# Fitting a nanobody to an anti-sigma factor antagonist

How do you grip a small greasy patch surrounded by charge? On this anti-sigma factor antagonist from Pseudonocardiaceae, a helix presents valine and alanine between glutamates, while a neighbouring strand offers charged side chains and backbone hydrogen-bonding groups. A binder has to suit both surfaces.

Target: MDRPGVIRPANDRPRASRLSVDTREVDGAVVVEVTGEVDLDTAPRLREAIAVALAETAGGRCVLDLTTVGHLDSAGLTALVDATREAAAQQARLRIVVDANRPVIRPIEITGLNQVLHLYESVDEALDESATS

Starting nanobody: QVQLVESGGGLVQAGGSLRLSCAASGFTSGFRRMGWYRQAPGKQRELVAAIFSSGNTWYADFVKGRFTISRGNAKNTVYLQMNSLSVEDTAVYYCATRPRASNFTTSPKYWGQGTQVTVSS

In silico complex, binder last:
């Protein structure tokens, strides 16, 4: 809600700023907040942010918050699946928060990926589960 | 007031090695992560490697095992050992840290002034 004092590096380019990714630490967990559009052009940036977050927590809780994502296409779905598999290979669980966000829920349901992805309704719900080791 | 001072940059032939150092001072609660970033002319600044308070590390794919980030025995010093350098590694390298503060941001809060690495073919 409040954003005073937020300083962003000048590393974004025009038109490439359709995706914003922020991370924060909450009670020993890492929460990756994603805003905007996840598609072929932006998915690599999302994948890197998740990989860095997984490395930071090293088997602890890593939560991917997609509640403010406005668009998710097939490249975005592939990025989520790949990130989920990467977490599993490190014996971790990528916890994905969607809430009632239709632009994210609908593509997941249509493809049946709700059977593969670990979905949560809120960040608090995702944080309440113990970490996998 | 956190201060970061980089050193160890310079001119090196392709295939050669350099060791960058980052001395951090002025923080009271430690850091959540320290990282090395680089920026080539006309390119975006990119994360090269990170080391977290836990000792865990992360490397960008382009590193391909050639670089190693580590903490020194002296507190608050971080190194980047760079081996098998190529001309594509030419850039200004920045040390950066994110303290344990709870600010909601993806970028480090404190940056060094940078050290030039130039790889000649």
């Amino acid at each position: 809600m409040d954003r005073p004092g937020v300083i962003r590096p000048a590393n974004d380019r025009p038109r490439a700023s359709r995706l914003s990714v922020d991370t924060r630490e909450v009670d020993g967990a890492v929460v990756v907040e994603v805003t905007g559009e996840v598609d072929l052009d932006t998915a690599p940036r999302l994948r890197e942010a998740i990989a860095v977050a997984l490395a930071e927590t090293a088997g602890g809780r890593c939560v991917l918050d997609l509640t403010t994502v406005g668009h998710l296409d097939s490249a975005g779905l592939t990025a989520l699946v790949d990130a989920t598999r990467e977490a599993a290979a490190q014996q971790a669980r990528l916890r994905i928060v969607v809430d009632a966000n239709r632009p994210v829920i609908r593509p997941i349901e249509i493809t049946g990926l709700n059977q593969v992805l670990h979905l949560y309704e809120s960040v608090d719900e995702a944080l309440d589960e113990s970490a996998t080791s | 007031q956190v201060q970061l001072v980089e050193s160890g940059g310079g001119l090196v032939q392709a295939g050669g090695s350099l060791r960058l150092s980052c001395a951090a001072s002025g923080f009271t609660s430690g850091f959540r992560r320290m990282g090395w970033y680089r920026q080539a002319p006309g390119k975006q600044r990119e994360l090269v490697a990170a080391i977290f308070s836990s000792g865990n590390t992360w490397y960008a794919d382009f590193v391909k095992g050639r670089f190693t980030i580590s903490r020194g025995n002296a507190k608050n010093t971080v190194y980047l050992q760079m081996n098998s350098l190529s001309v594509e590694d030419t850039a200004v390298y920045y040390c950066a840290t994110r303290p344990r503060a709870s600010n909601f941001t993806t970028s480090p809060k404190y940056w060094g002034q940078g050290t030039q690495v130039t790889v000649s073919s």

Numbering runs sequentially along each chain, with no antibody scheme. Initially, the binder's Phe52, Asn56 and Trp58 in loop CDR2 meet the helix, Arg98, Phe104 and Thr106 in CDR3 meet the strand, and Arg32 in CDR1 spans the two.

Every structure and outcome here is computed, with nothing measured in a lab. Each candidate is built on and compared with the baseline, the best design so far.

Candidate 1. Q: Is changing arginine 32 to lysine likely to reinforce the interaction? A: No, it is likely undermined. Arg32 rests against the target's Arg24 and forms a salt bridge with its Glu56, whereas the lysine variant cannot be placed reliably. Both residues are positive, so arginine's longer reach or broader hydrogen bonding may matter.

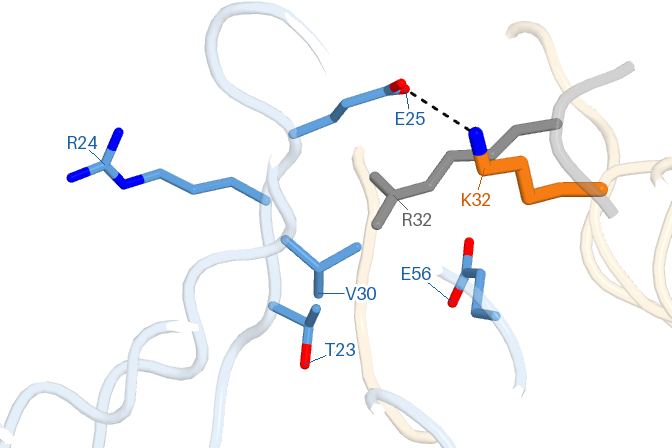
Arginine 32 to lysine, with the old side chain grey, the new one orange, and target residues including Arg24 and Glu56 blue. The close-ups each come from a single predicted structure, whose polar contacts are dashed; the description keeps to bonds found in a majority of the models.

Candidate 2. Q: How does changing asparagine 103 to aspartate affect binding? A: It boosts predicted binding and becomes the baseline. Asn103 only grazes the target's Thr23, and Asp103 has no steady partner, so the benefit seems indirect. The binder shifts: its Arg98 gains a salt bridge to target Asp22, while its Phe104 and Thr106 stop packing against target Arg24 and Asp22, respectively.

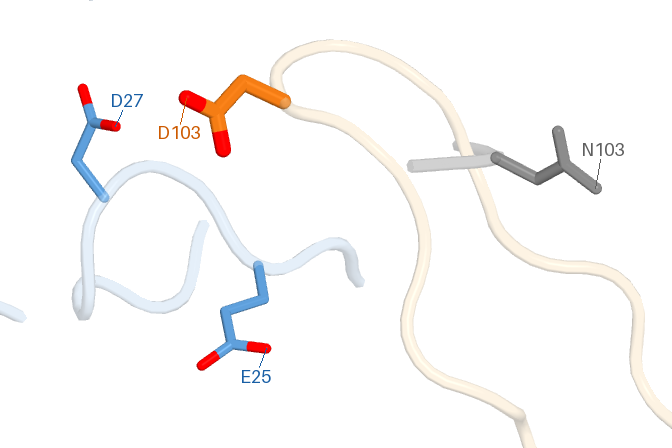
Asparagine 103 to aspartate, with target Glu25 and Asp27.

Candidate 3. Q: What is the effect of changing arginine 32 to leucine and tryptophan 58 to valine? A: Very unfavourable: predicted binding suffers badly. In the baseline, Arg32 bonds to target Thr23 and Glu56, and Trp58 covers target Glu48, Val52 and Ala55. No dependable pose emerges, and the lost charge, the lost ring or both could be responsible.

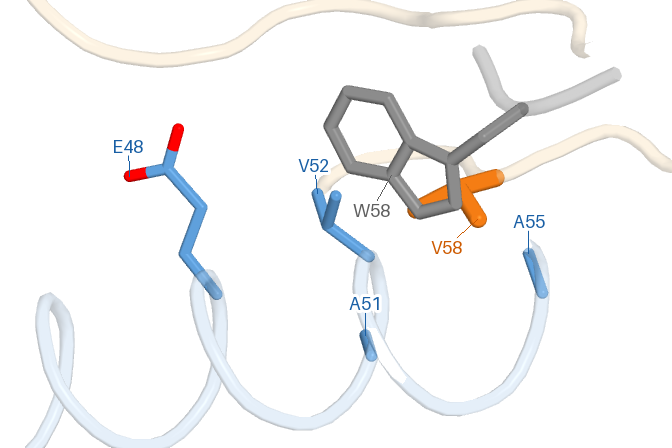
Tryptophan 58 to valine, with target Glu48, Val52 and Ala55.

Candidate 4. Q: True or false: changing tryptophan 58 to arginine leaves the binder weaker than the baseline? A: True, it is predicted to bind far less well. Its placement is uncertain, but a flexible, charged chain probably cannot replace a broad ring over target Val52 and Ala55, even with the target's acidic Glu48 nearby.

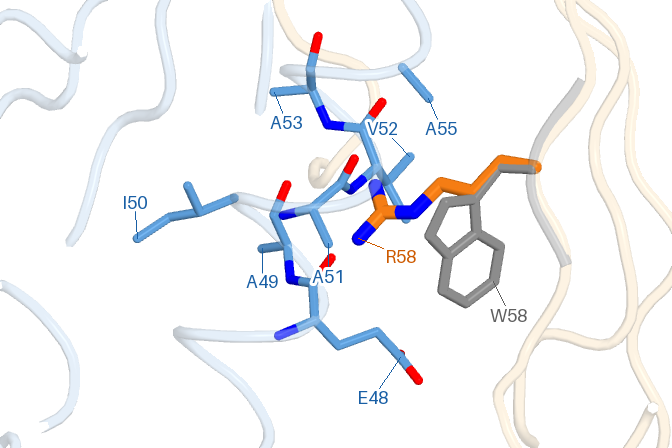
Tryptophan 58 to arginine, with target Glu48, Ala51, Val52 and Ala55.

Candidate 5. Q: Is changing phenylalanine 52 to histidine likely to harm binding? A: Yes, likely very harmful. Phe52 lies against target Val52, Ala55 and Glu56, and the variant has no convincing fit. Histidine's smaller, more polar ring may be a poor match for this largely nonpolar spot.

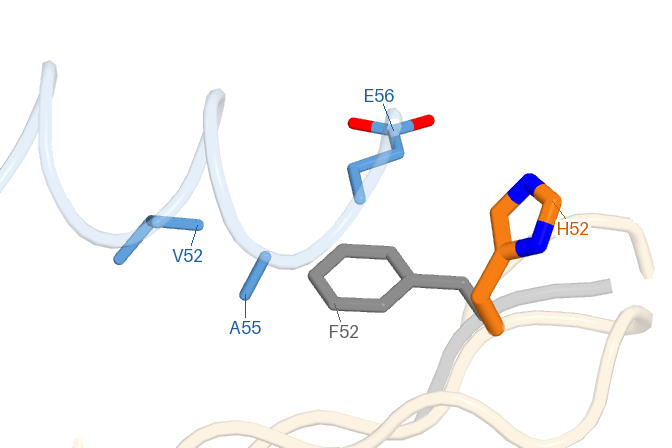
Phenylalanine 52 to histidine, with target Val52, Ala55 and Glu56.

Candidate 6. Q: How would binding shift on changing threonine 57 to glutamine and phenylalanine 104 to leucine? A: It would likely weaken sharply. Thr57 just brushes target Ala55, while Phe104 sits against target Val26 in this baseline. With no trustworthy structure for the variant, these modest contacts leave the large loss unexplained.

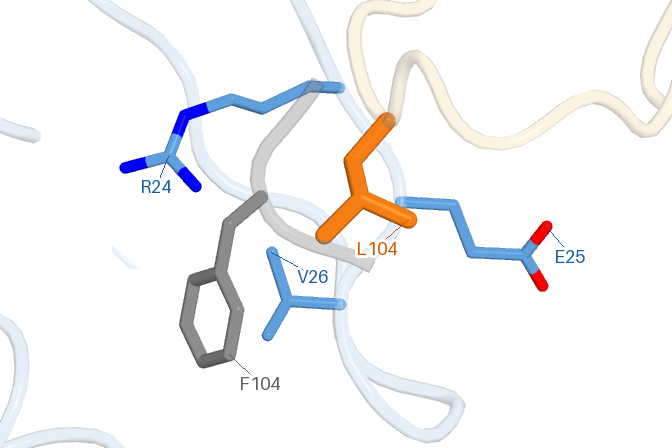
Phenylalanine 104 to leucine, with target Arg24, Glu25 and Val26.

Candidate 7. Q: Is the interaction likely to be reinforced by changing arginine 33 to lysine? A: No, it is likely undermined severely. Arg33 hardly reaches target Val52, yet this conservative replacement leaves the pose unresolved. So faint a contact does not account for the result.

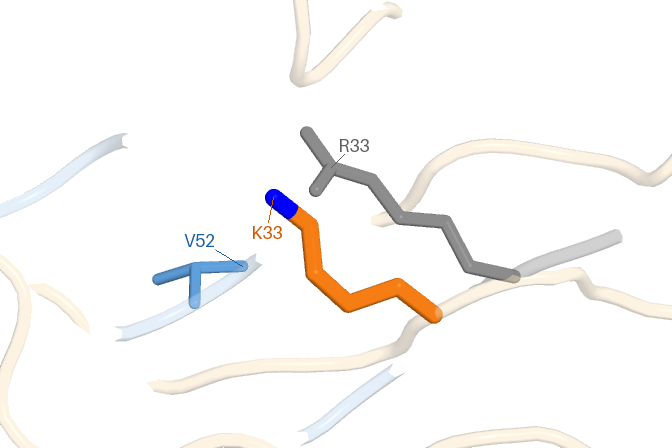
Arginine 33 to lysine, with target Val52.

Candidate 8. Q: What does changing phenylalanine 104 to lysine and threonine 105 to alanine do to binding? A: It boosts modelled binding, and both replacements join the baseline. The binder moves, but Lys104 leans on target Val26 as the ring did, and Ala105 skims target Arg24 as threonine did. Position 104 apparently needs no aromatic ring, though these contacts do not reveal which replacement helps.

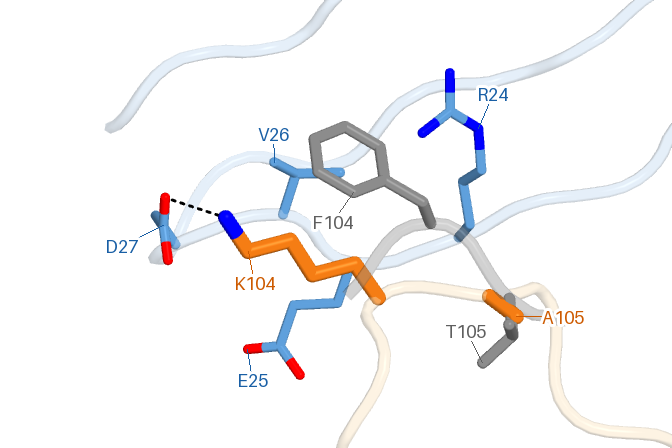
Phenylalanine 104 to lysine and threonine 105 to alanine, with target Arg24 through Asp27.

Candidate 9. Q: How would you characterise changing phenylalanine 52 to tyrosine? A: Strongly unfavourable: computed binding falls steeply. Phe52's packing on target Val52, Ala55 and Glu56 gives way to an uncertain pose. Tyrosine adds only a hydroxyl, which may crowd the helix or be buried without a hydrogen-bond partner.

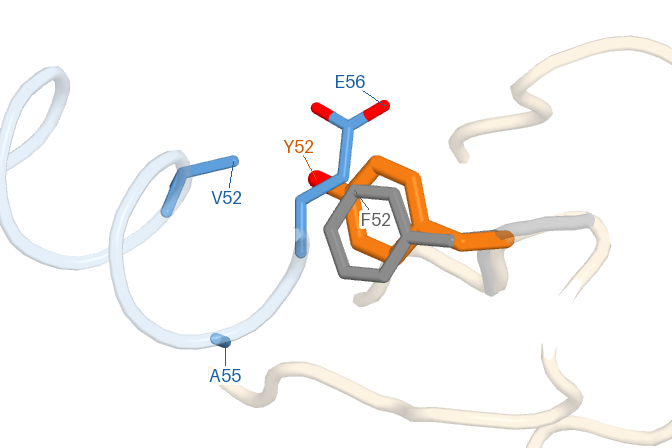
Phenylalanine 52 to tyrosine, with target Val52, Ala55 and Glu56.

Candidate 10. Q: True or false: changing lysine 104 to glycine, threonine 106 to asparagine and lysine 109 to aspartate weakens binding? A: False; predicted binding improves, and all three enter the baseline. Where Thr106 made only glancing contacts, Asn106 hydrogen-bonds to the target's Thr23 backbone and packs against its Arg24. Gly104 gives up target Val26, and position 109 has no steady contact before or after. As the pose adjusts, binder Arg33 bonds to target Thr23 and binder Arg98 to that residue's backbone. This network plausibly explains the gain, though no replacement is tested alone.

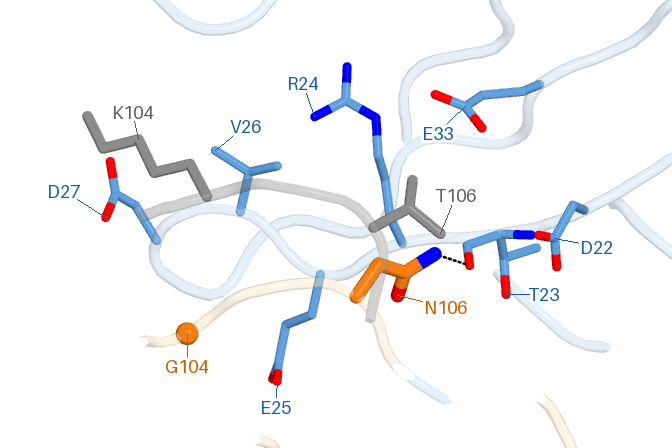
Threonine 106 to asparagine and lysine 104 to glycine, with target Asp22 through Asp27.

Candidate 11. Q: Is it likely harmful to change arginine 32 to tyrosine, arginine 33 to leucine and tryptophan 58 to methionine? A: Yes, the expected damage is large. Both arginines bond to target Thr23 in the baseline, and Trp58 covers the helix. The variant has no reliable placement, perhaps because strand and helix contacts are disturbed together.

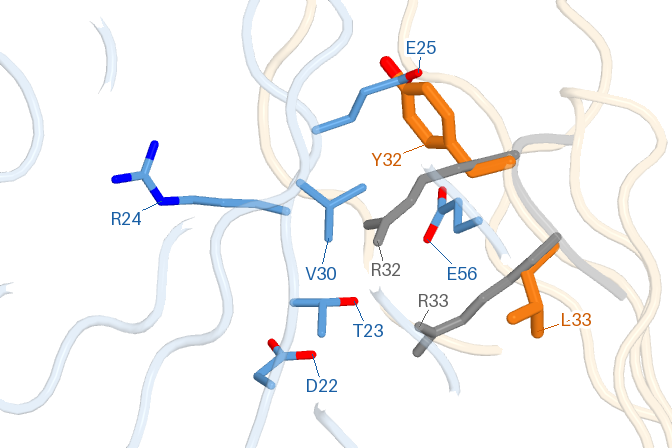
Arginine 32 to tyrosine and arginine 33 to leucine, with target Thr23, Arg24, Glu25 and Glu56.

Candidate 12. Q: How would binding respond to changing phenylalanine 52 to asparagine and asparagine 56 to tyrosine? A: It would probably weaken greatly. The pair removes the ring over target Val52 and the amide that bonds to the target's Ala55 backbone. No clear pose results, so a ring at position 56 seems not to compensate.

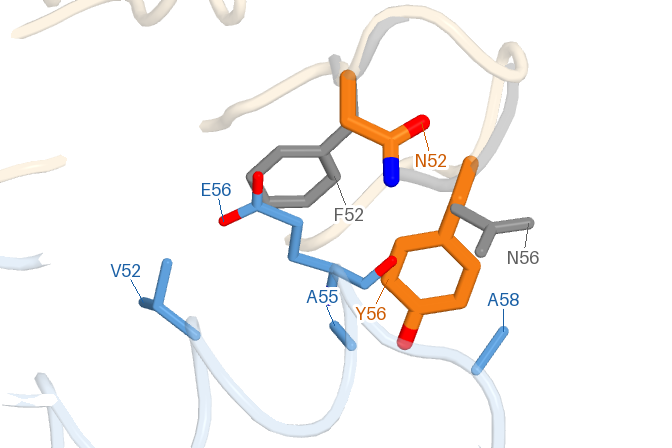
Asparagine 56 to tyrosine and phenylalanine 52 to asparagine, with target Val52, Ala55, Glu56 and Ala58.

Candidate 13. Q: Is changing tryptophan 58 to glutamate likely to reinforce the interaction? A: No, it is likely far weaker. The ring spanning target Glu48, Val52 and Ala55 is gone, and the fit becomes doubtful. As with arginine, lost packing is a plausible cause, perhaps compounded here by repulsion from Glu48.

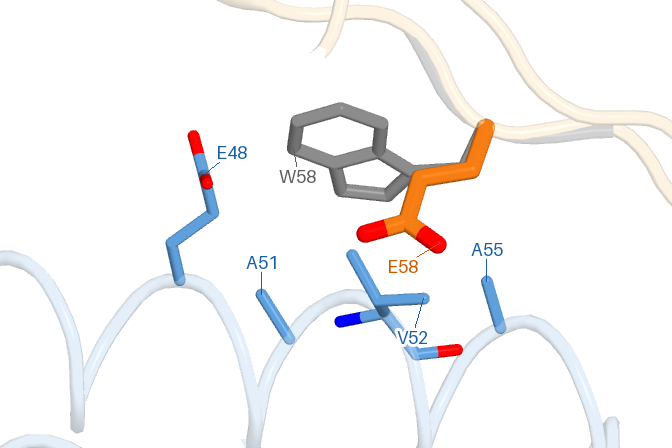
Tryptophan 58 to glutamate, with target Glu48, Ala51, Val52 and Ala55.

Candidate 14. Q: How does changing phenylalanine 52 to tyrosine affect the current baseline? A: It again erodes predicted binding heavily. Phe52 still meets target Val52, Ala55 and Glu56, and tyrosine again yields no credible pose. The remodelled CDR3 does not appear to make the hydroxyl tolerable.

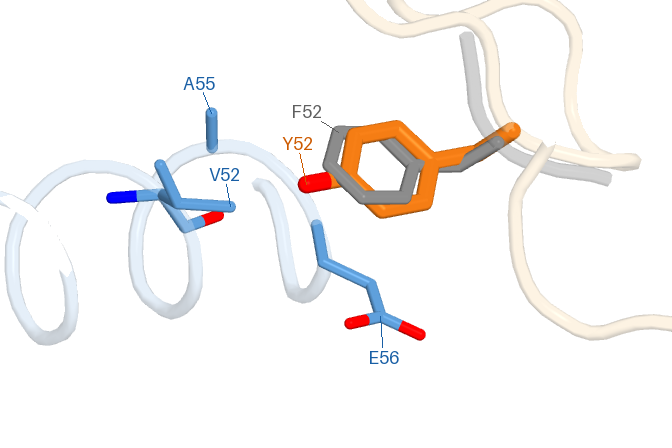
Phenylalanine 52 to tyrosine, beside target Val52, Ala55 and Glu56.

Candidate 15. Q: What is the effect of changing phenylalanine 52 to leucine and tyrosine 110 to tryptophan? A: Very unfavourable: modelled binding suffers greatly. Phe52 sits on the helix, whereas Tyr110 has no lasting target contact. Leucine may lack the flat face needed there, but the pose is uncertain and Trp110 could also contribute.

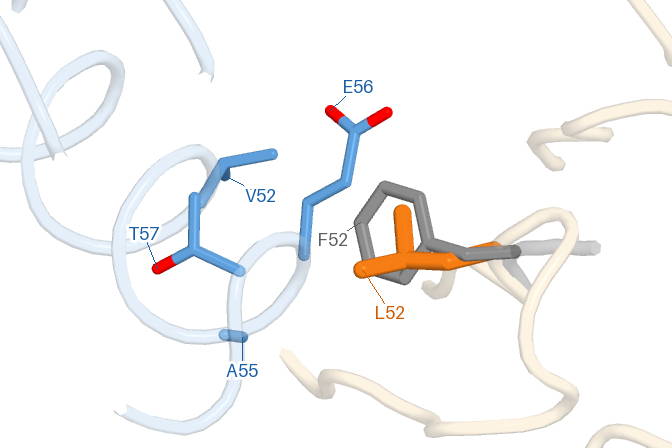
Phenylalanine 52 to leucine, with target Val52, Ala55, Glu56 and Thr57.

Candidate 16. Q: True or false: changing arginine 32 to phenylalanine, arginine 98 to valine and asparagine 106 to phenylalanine weakens binding? A: True, by a wide predicted margin. All three original residues hydrogen-bond to the target's Thr23 backbone, and the arginines pair with its Glu56 and Asp22. Nonpolar side chains cannot supply such bonds, which may be why no settled pose appears.

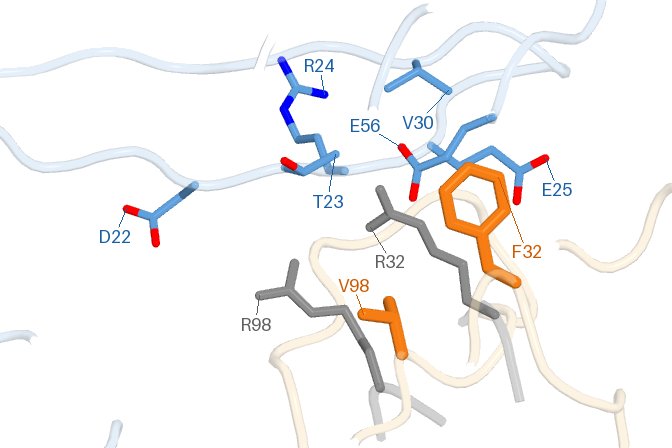
Arginine 32 to phenylalanine and arginine 98 to valine, with target Asp22, Thr23 and Glu56.

Candidate 17. Q: Is changing arginine 32 to leucine and tryptophan 58 to methionine likely to harm binding? A: Yes, likely severely. Leu32 keeps only packing against target Glu25, and Met58 touches target Ala51 and Val52 where tryptophan spanned Glu48, Val52 and Ala55. In the shifted pose, binder Arg33 takes over the salt bridge to target Glu56 but releases Thr23. Binder Asn56 and Arg98 also lose their bonds to target Ala55 and Asp22, so the substitute bridge seems poor compensation.

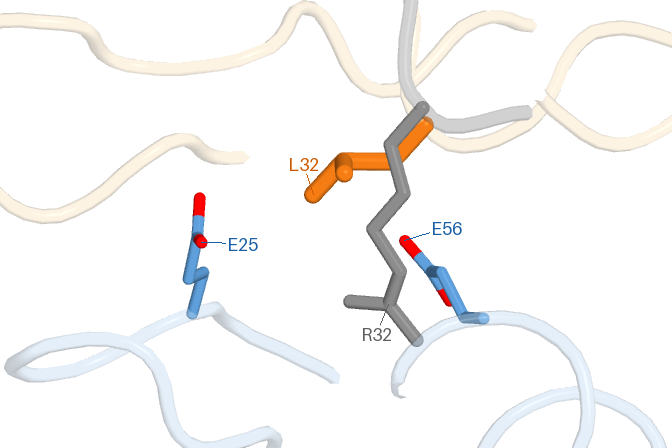
Arginine 32 to leucine, with target Glu25 and Glu56.

The best design is candidate 10: QVQLVESGGGLVQAGGSLRLSCAASGFTSGFRRMGWYRQAPGKQRELVAAIFSSGNTWYADFVKGRFTISRGNAKNTVYLQMNSLSVEDTAVYYCATRPRASDGANSPDYWGQGTQVTVSS

It differs from the start at Asp103, Gly104, Ala105, Asn106 and Asp109, all in CDR3. Its predicted binding is far better than the start's, with moderate confidence in the modelled interface.

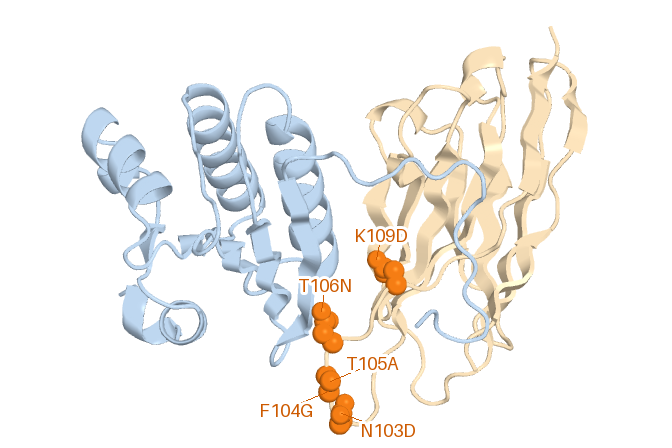
The final complex, with the target pale blue, the binder pale orange and side chains that differ from the start as orange spheres.

What does this target want? Over its helix at Val52 and Ala55, the predictions favour the binder's aromatic Phe52 and Trp58, with Asn56 bonding to the backbone. For the target's acids they favour arginines: Arg32 pairs with Glu56, Arg98 with Asp22 and Arg100 with Glu25. The target's Thr23 is a hydrogen-bonding hub for the binder's Arg32, Arg33, Arg98 and Asn106, while binder position 104 can do without bulk.

On the binder, the predictions argue against charge at 58, polar rings at 52 and trading the polar network for greasy side chains. Even lysine is a poor stand-in for arginine at 32 or 33.